Client: My target is a DUF6916 domain-containing protein from Azospirillum, and my binder is a nanobody.

Target: MTELRALSSALFGPHLNTVFTMVSEEGLEIAATLVACNEHPRNTMRGTLRTAFDLLLECPAEEVPHFNGASFTISHPAVGSFGPVYVERINPATPAGADKAVFQIIFN

Starting nanobody: QLQLVESGGGLVQAGGSMRLSCAASGTIGFYLVGWHRQAPGKQRELVAKIQRDRTDYDDSVKGRFTISRDNTKNTVYLQMNSLKVEDTAVYYCAALDNPTLKWGYWGQGTQVTVSS

Folding the sequences together gives this model.
């Protein structure tokens, strides 16, 4: 299990367009594709260990129940496992993505 | 708002079979649904769960119990074969509460009694 504080955007960039497995506390499993890894540079305190970033993942909306957000343990063959992290379901960025469930994970 | 009603429990001889049903008041197609049981003096335990076509079982029932579903009837089944006295318990159907993804919808339970 990789520590959350050790995670950086650089770890995920090589794995864009690959599938991550998200498992909730009760065992709900969602397979979702990493579609974005976005950095959010900040004018913040000196000594910050990493740049804040987020991950966007998606899967067909028909494959998941509706939920607003929940904690998941996330895994990938090349990255390993990390979590639990809060995963929020957000609206797709475009009308063309309306058939997708889109998930955001924020690392501050 | 989702209601779950169990049926099919009763008295059965050891070695026998029984099928439990969990009828839902709405669609359960992609929800995680689980059968739990609580024996006298014991804590409630998850026995089997189903999400779409994926199933998982407690080791104590693996190979003897089968969970399945019929989406046209919004019903989840637990087929219990090779029943043992230690399977005696109240069996509860549960589903995840979608906003929280915790077991939030519970049936009233159905008694299963296995006699030797």
């Amino acid at each position: 299990m990789t520590e959350l504080r050790a995670l950086s955007s650089a770890l995920f960039g090589p794995h864009l367009n690959t599938v991550f497995t998200m498992v909730s506390e009760e065992g709900l499993e969602i397979a979702a594709t990493l579609v974005a890894c976005n950095e959010h540079p900040r004018n913040t305190m000196r000594g910050t260990l990493r740049t804040a970033f987020d991950l966007l993942l998606e899967c067909p909306a028909e494959e998941v129940p509706h939920f607003n957000g929940a904690s998941f343990t996330i895994s990938h063959p090349a990255v390993g496992s990390f979590g639990p992290v809060y995963v929020e379901r957000i609206n797709p960025a475009t009308p063309a993505g309306a058939d997708k469930a889109v998930f955001q994970i924020i690392f501050n | 708002q989702l209601q779950l009603v169990e049926s099919g429990g009763g008295l059965v001889q050891a070695g026998g079979s029984m099928r439990l049903s969990c009828a839902a008041s709405g669609t359960i197609g992609f929800y995680l649904v689980g059968w739990h049981r609580q024996a006298p003096g014991k804590q409630r335990e998850l026995v089997a769960k189903i999400q779409r076509d994926r199933t998982d079982y407690d080791d104590s029932v693996k190979g003897r119990f089968t969970i399945s579903r019929d989406n046209t009837k919004n019903t989840v089944y637990l087929q219990m074969n090779s029943l043992k006295v230690e399977d005696t318990a109240v069996y509860y159907c549960a589903a995840l509460d979608n906003p929280t993804l915790k077991w939030g919808y519970w049936g009233q339970g159905t008694q299963v009694t296995v006699s030797s």

What is the site like?

Consultant: It spans target V23 to E29 and much of E62 to F72, mixing glutamates with hydrophobic side chains. Numbering is sequential along each chain, without an antibody scheme. All structures and outcomes here are predictions, with no measurements behind them.

Client: The start is our baseline. Does binding drop with L to M at position 101, where CDR3's leucine touches target L28, F67, A70 and F72?

Consultant: Yes, predicted binding drops, and no reliable pose emerges. Flexible methionine may fit this hydrophobic patch less snugly.

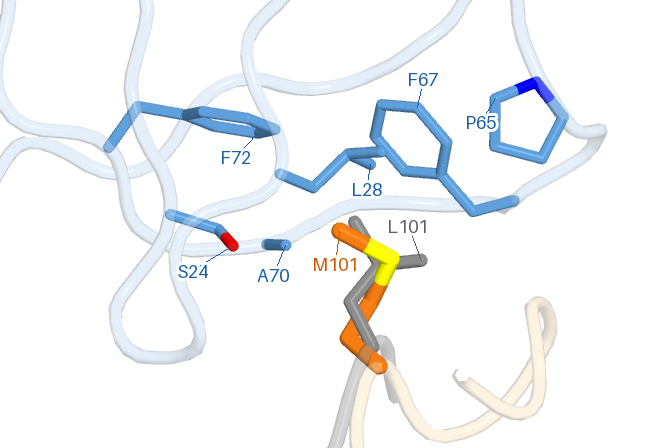
L to M at position 101, old side chain gray and new orange, with target L28, F67 and F72 in blue. Each close-up shows one of several predicted models, with close polar atoms joined by dashes; some don't hold up in repeat predictions, and the text doesn't count them.

Client: Do F to I at position 30, K to Y at position 49 and R to Y at position 52 make a stronger partner? The phenylalanine touches target V64 and P65, the lysine grazes E26 and G27, and the arginine lacks steady contact.

Consultant: No, a far weaker one is predicted, without a dependable pose. The replacements' effects cannot be separated.

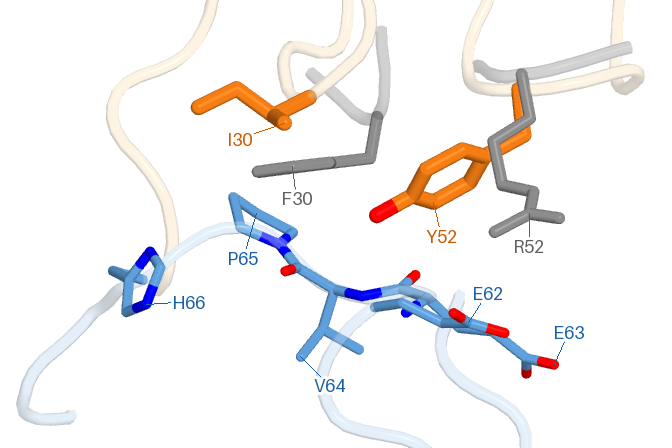
F to I at position 30 and R to Y at position 52, overlaid near target E62 to H66.

Client: Will Q to N at position 51 engage the target more strongly? This CDR2 glutamine lies against target L28 and E29, hydrogen-bonding to the latter's backbone.

Consultant: No, far less strongly in the prediction, with no settled pose. Asparagine is probably too short for that bond.

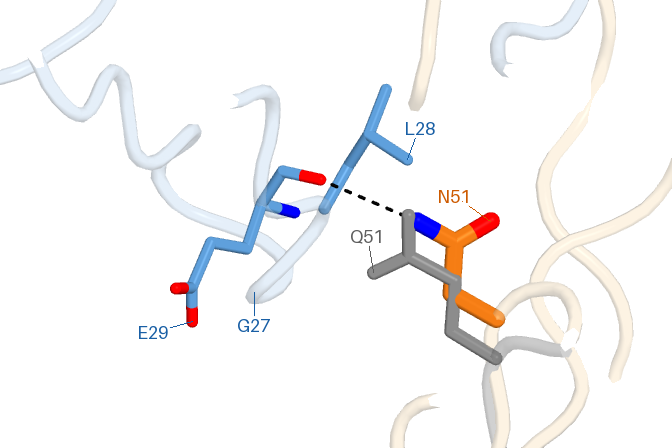
Q to N at position 51, beside target L28 and E29.

Client: Does binding fall with Y to W at position 31, which touches target P65, and Q to V at position 51, which bonds to target E29?

Consultant: Yes, predicted binding falls sharply, leaving placement uncertain. Valine's side chain cannot hydrogen-bond, though tryptophan's bulk may also matter.

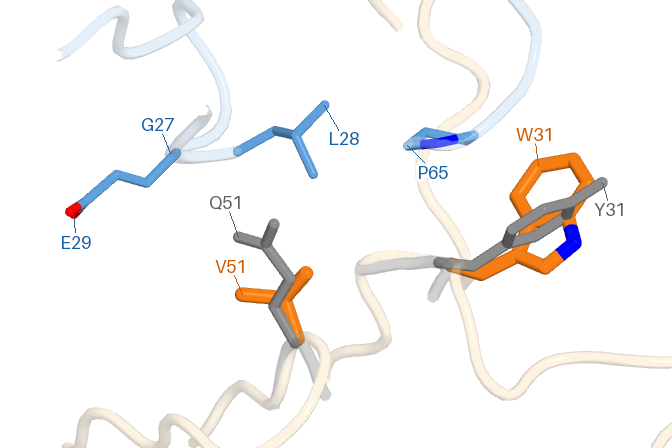
Y to W at position 31 and Q to V at position 51, overlaid near target E29 and P65.

Client: Do L to T at position 32 and L to I at position 101 give a stronger partner? The first leucine covers target E26 to L28, the second the hydrophobic patch.

Consultant: No, a much weaker one is expected, with no trustworthy pose. Both newcomers branch near the backbone, possibly spoiling packing.

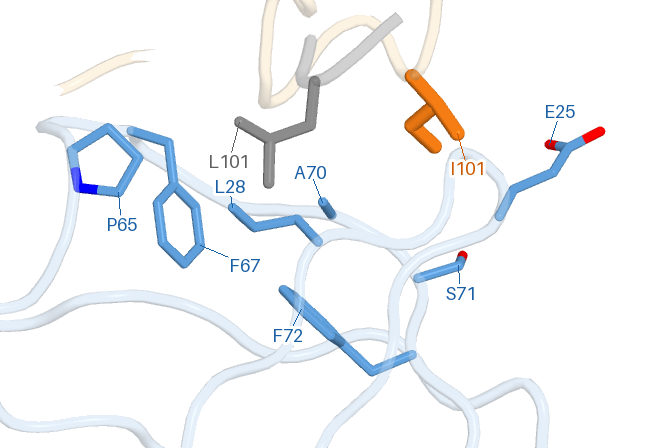
L to I at position 101, overlaid near target L28, F67 and F72.

Client: Will L to M at position 32, on target E26 to L28, and D to K at position 56, without steady contact, strengthen engagement?

Consultant: Yes, modelled engagement strengthens, and this becomes the baseline. Methionine keeps those contacts, while lysine forms a salt bridge with target E29. Either replacement could be responsible.

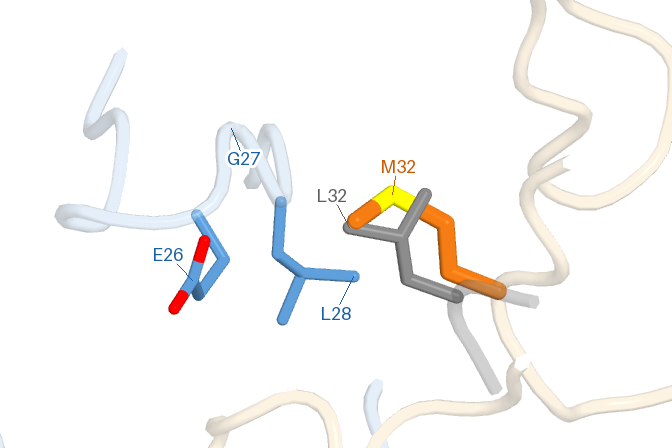
L to M at position 32, against target E26 to L28.

Client: Does binding decline with R to A at position 52, P to N at position 99 and L to D at position 101? Arginine brushes target E62 and E63, proline brushes H66 to N68, and leucine occupies the patch.

Consultant: Yes, predicted binding declines steeply, without a reliable pose. Charge in the hydrophobic patch is one plausible cause.

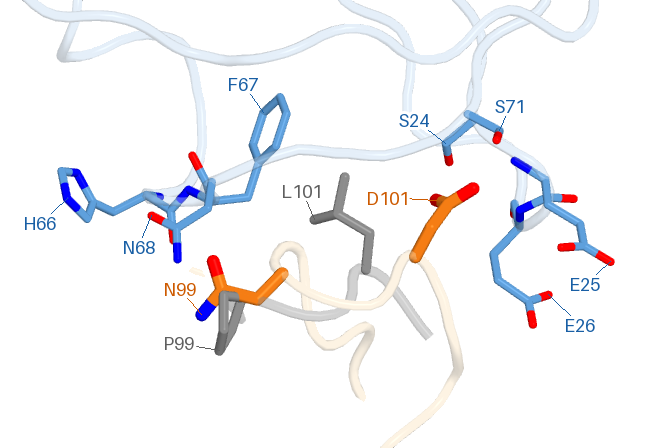
P to N at position 99 and L to D at position 101, overlaid near target H66 to N68.

Client: Does D to T at position 53, which has no lasting target contact, make a stronger partner?

Consultant: No, an equivalent one is predicted, so the baseline stays. Threonine likewise makes no steady contact.

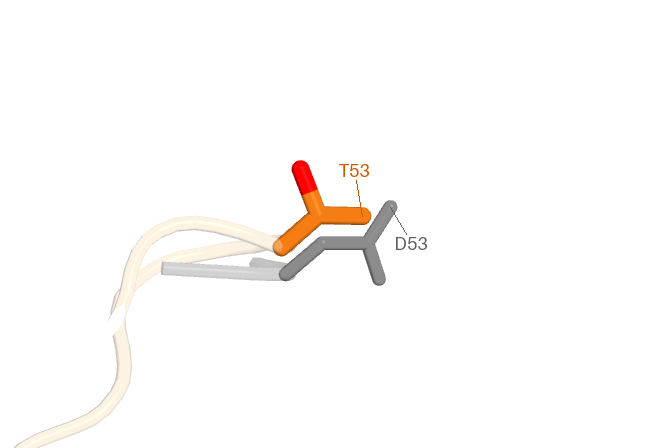
D to T at position 53, with no target residue nearby.

Client: Will Q to L at position 51, L to Q at position 101 and W to Y at position 103 strengthen engagement? The originals hold target E29, the patch and target E26, respectively.

Consultant: No, computed engagement is far weaker, and the pose unresolved. Disturbing these contacts together probably removes too much support.

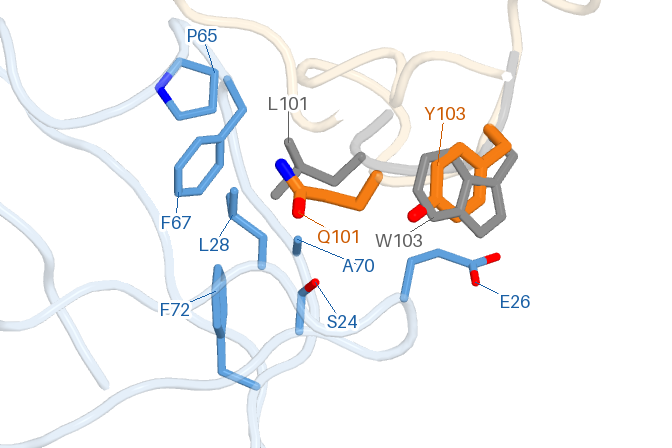
L to Q at position 101 and W to Y at position 103, overlaid near target E26 and F67.

Client: Does binding drop with Y to F at position 31, where tyrosine now lacks steady contact?

Consultant: No, predicted binding rises instead, and the replacement is kept. Phenylalanine meets target L28, E63, V64 and P65, perhaps settling more easily without the hydroxyl in this setting.

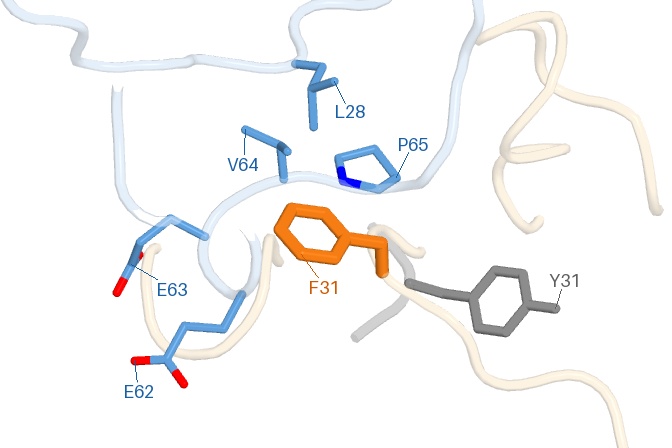
Y to F at position 31, beside target L28 and E62 to P65.

Client: Do V to G at position 33, K to S at position 49 and P to S at position 99 give a stronger partner? Valine lacks steady contact, lysine hydrogen-bonds to target G27's backbone, and proline skims target H66 to N68.

Consultant: Yes, a stronger one is predicted, and it becomes the baseline. None gains contacts itself, but binder K56 now bonds to target G27, and binder L101 reaches target P65. The loops may adjust more freely.

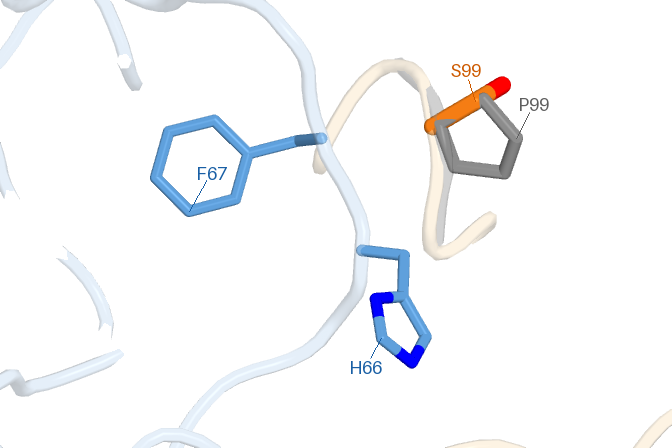
P to S at position 99, near target H66 and F67.

Client: Will Q to L at position 51, R to N at position 52 and K to E at position 56 strengthen engagement? Glutamine and lysine hold target E29, while arginine grazes target E63.

Consultant: No, expected engagement is much weaker, with no convincing pose. Losing glutamine's hydrogen bond is a likely contributor.

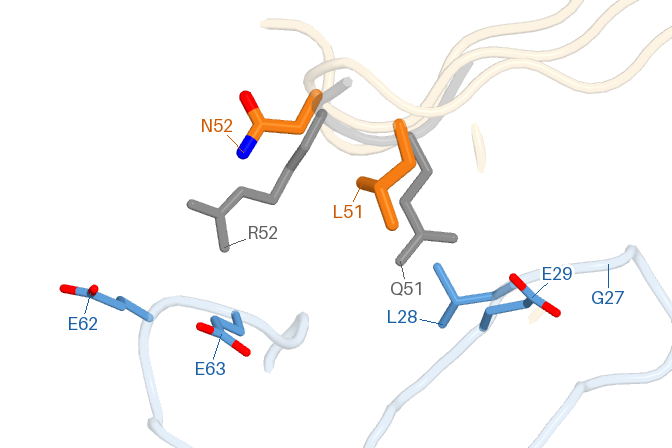
Q to L at position 51 and R to N at position 52, overlaid near target E29 and E63.

Client: Does binding fall with F to Y at position 31, on target E63 to P65, and M to L at position 32, on target E26 to L28?

Consultant: No, predicted binding stays level, and the baseline stands. Tyrosine keeps the packing and hydrogen-bonds to the target backbone at E62 and V64, while leucine loses target E26. These effects may cancel.

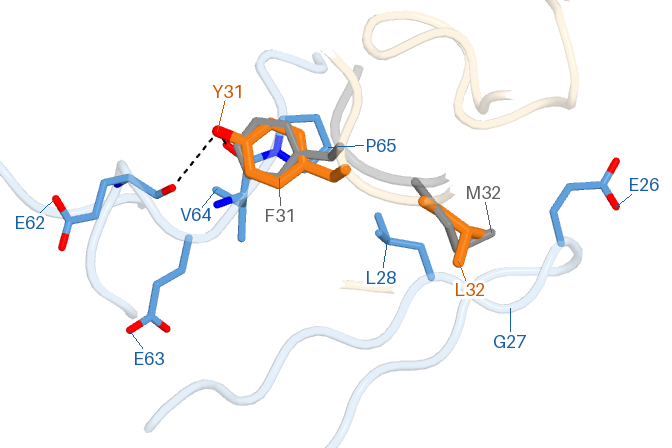
F to Y at position 31 and M to L at position 32, near target L28 and V64.

Client: Do M to H at position 32, S to L at position 99 and L to P at position 101 make a stronger partner? Methionine covers target E26 to L28, serine skims H66 to N68, and leucine fills the patch.

Consultant: No, a weaker one is predicted. Histidine bonds to target E26's backbone and the new leucine meets target H66, but proline misses target P65 and F72, and binder F31 loses its contacts. Lost packing may outweigh the gains.

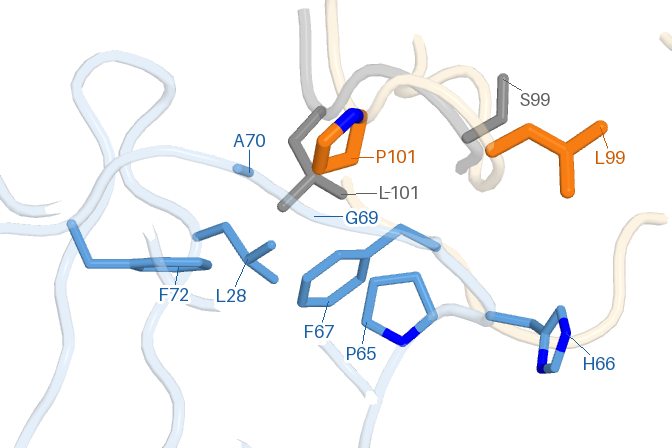
S to L at position 99 and L to P at position 101, near target H66 and F72.

Client: Will F to Y at position 31 and M to L at position 32 strengthen engagement alongside K to D at position 56? Their sites are as before, and lysine bonds to target G27 and E29.

Consultant: No, modelled engagement is similar, so the baseline remains. Tyrosine and leucine behave as earlier, and aspartate has no steady contact, suggesting lysine's salt bridge is dispensable here.

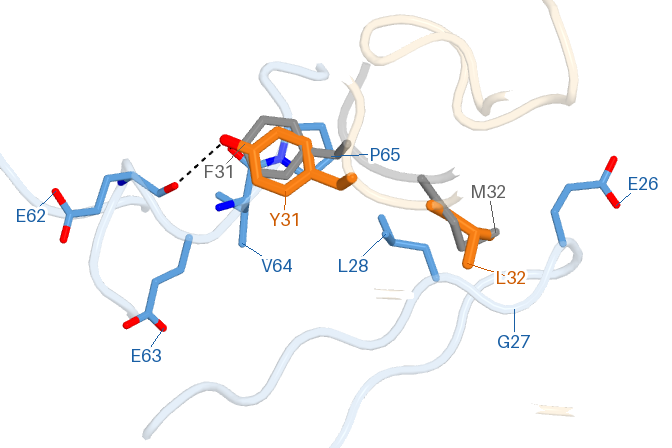
F to Y at position 31 and M to L at position 32, beside target G27 and P65.

Client: Does binding decline with Q to Y at position 51, R to K at position 52 and W to K at position 103? The originals bond to target E29, graze E63 and hold E26, respectively.

Consultant: Yes, predicted binding declines greatly, and the pose changes. Tyrosine meets target L28, V64 and P65, and binder K52 bonds to target E62. Losing the original hydrogen bonds probably hurts.

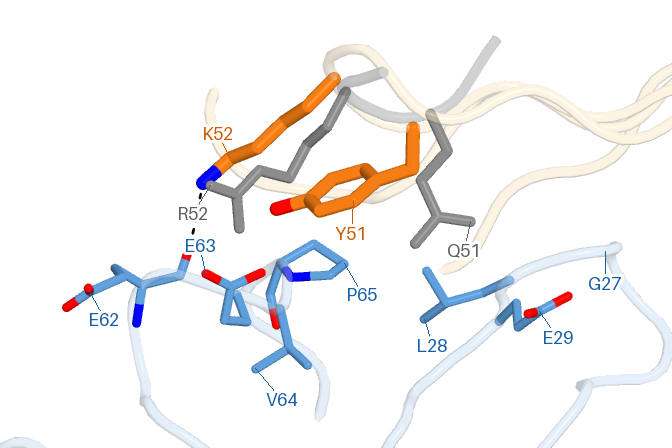
Q to Y at position 51 and R to K at position 52, near target L28 and E62.

Client: Does L to D at position 101 alone, in the hydrophobic patch, give a stronger partner?

Consultant: No, a far weaker one is predicted, with no credible pose. Burying a carboxylate there is probably costly.

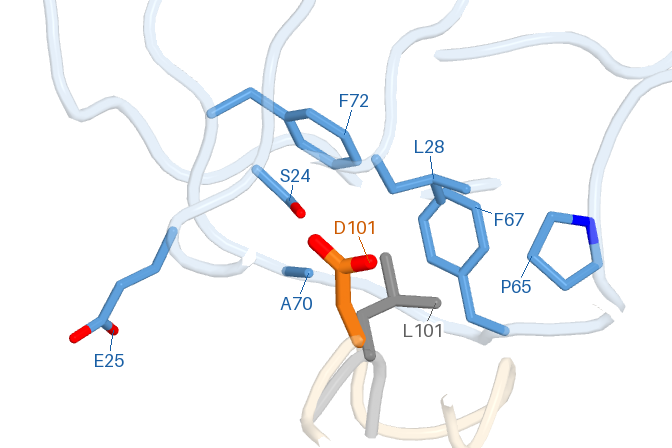
L to D at position 101, overlaid near target L28, F67 and F72.

Client: Will S to E at position 99, which skims target H66 to N68, strengthen engagement?

Consultant: No, computed engagement is about equal, so serine stays. Glutamate only brushes target H66 and F67, probably remaining exposed to water.

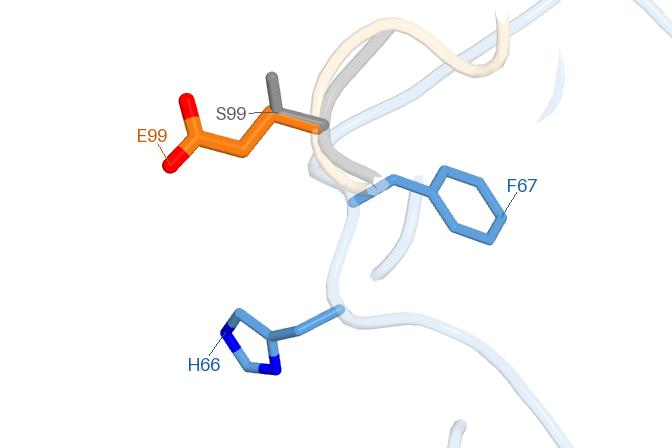
S to E at position 99, near target H66 and F67.

Client: Does binding drop with W to K at position 103 alone? Tryptophan rests against target E26 and hydrogen-bonds to it.

Consultant: Yes, predicted binding drops sharply. Lysine finds no steady contact, and binder R54 loses its salt bridge to target E29. Positive charge apparently cannot substitute for the ring.

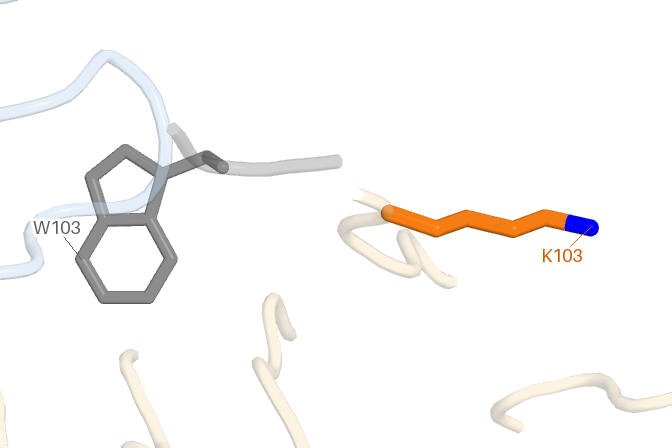
W to K at position 103, with the old binder overlaid on the new pose.

Client: Which variant is best overall?

Consultant: The one carrying binder F31, M32, G33, S49, K56 and S99: QLQLVESGGGLVQAGGSMRLSCAASGTIGFFMGGWHRQAPGKQRELVASIQRDRTKYDDSVKGRFTISRDNTKNTVYLQMNSLKVEDTAVYYCAALDNSTLKWGYWGQGTQVTVSS

It is predicted to bind far better than the start, with moderate confidence in its interface.

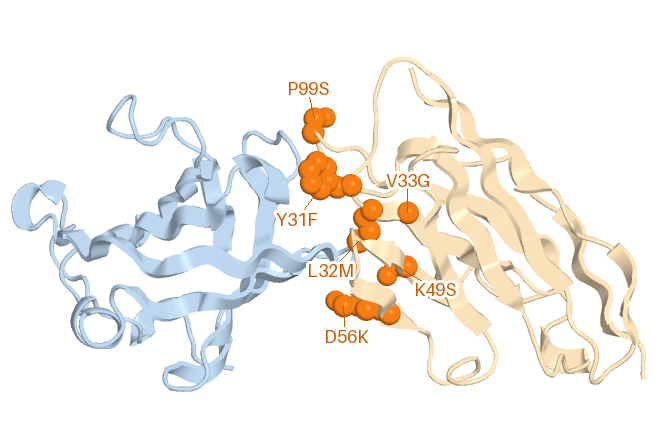
The final complex, target pale blue and binder pale orange, with changed side chains as orange spheres.

Client: What does this target want from a binder?

Consultant: The predictions favor binder L101 in the hydrophobic patch, Q51 reaching target E29's backbone, and W103 against target E26. Around them, they favor an aromatic ring at position 31 and methionine or leucine at 32. Binder L96 adds packing, and binder R54 and K102 pair with target E29 and E25, though no variant tests them. Positions 53, 56 and 99 appear more tolerant. The predictions argue against shortening Q51, reshaping or charging L101, or trading W103 for lysine just because the site is acidic.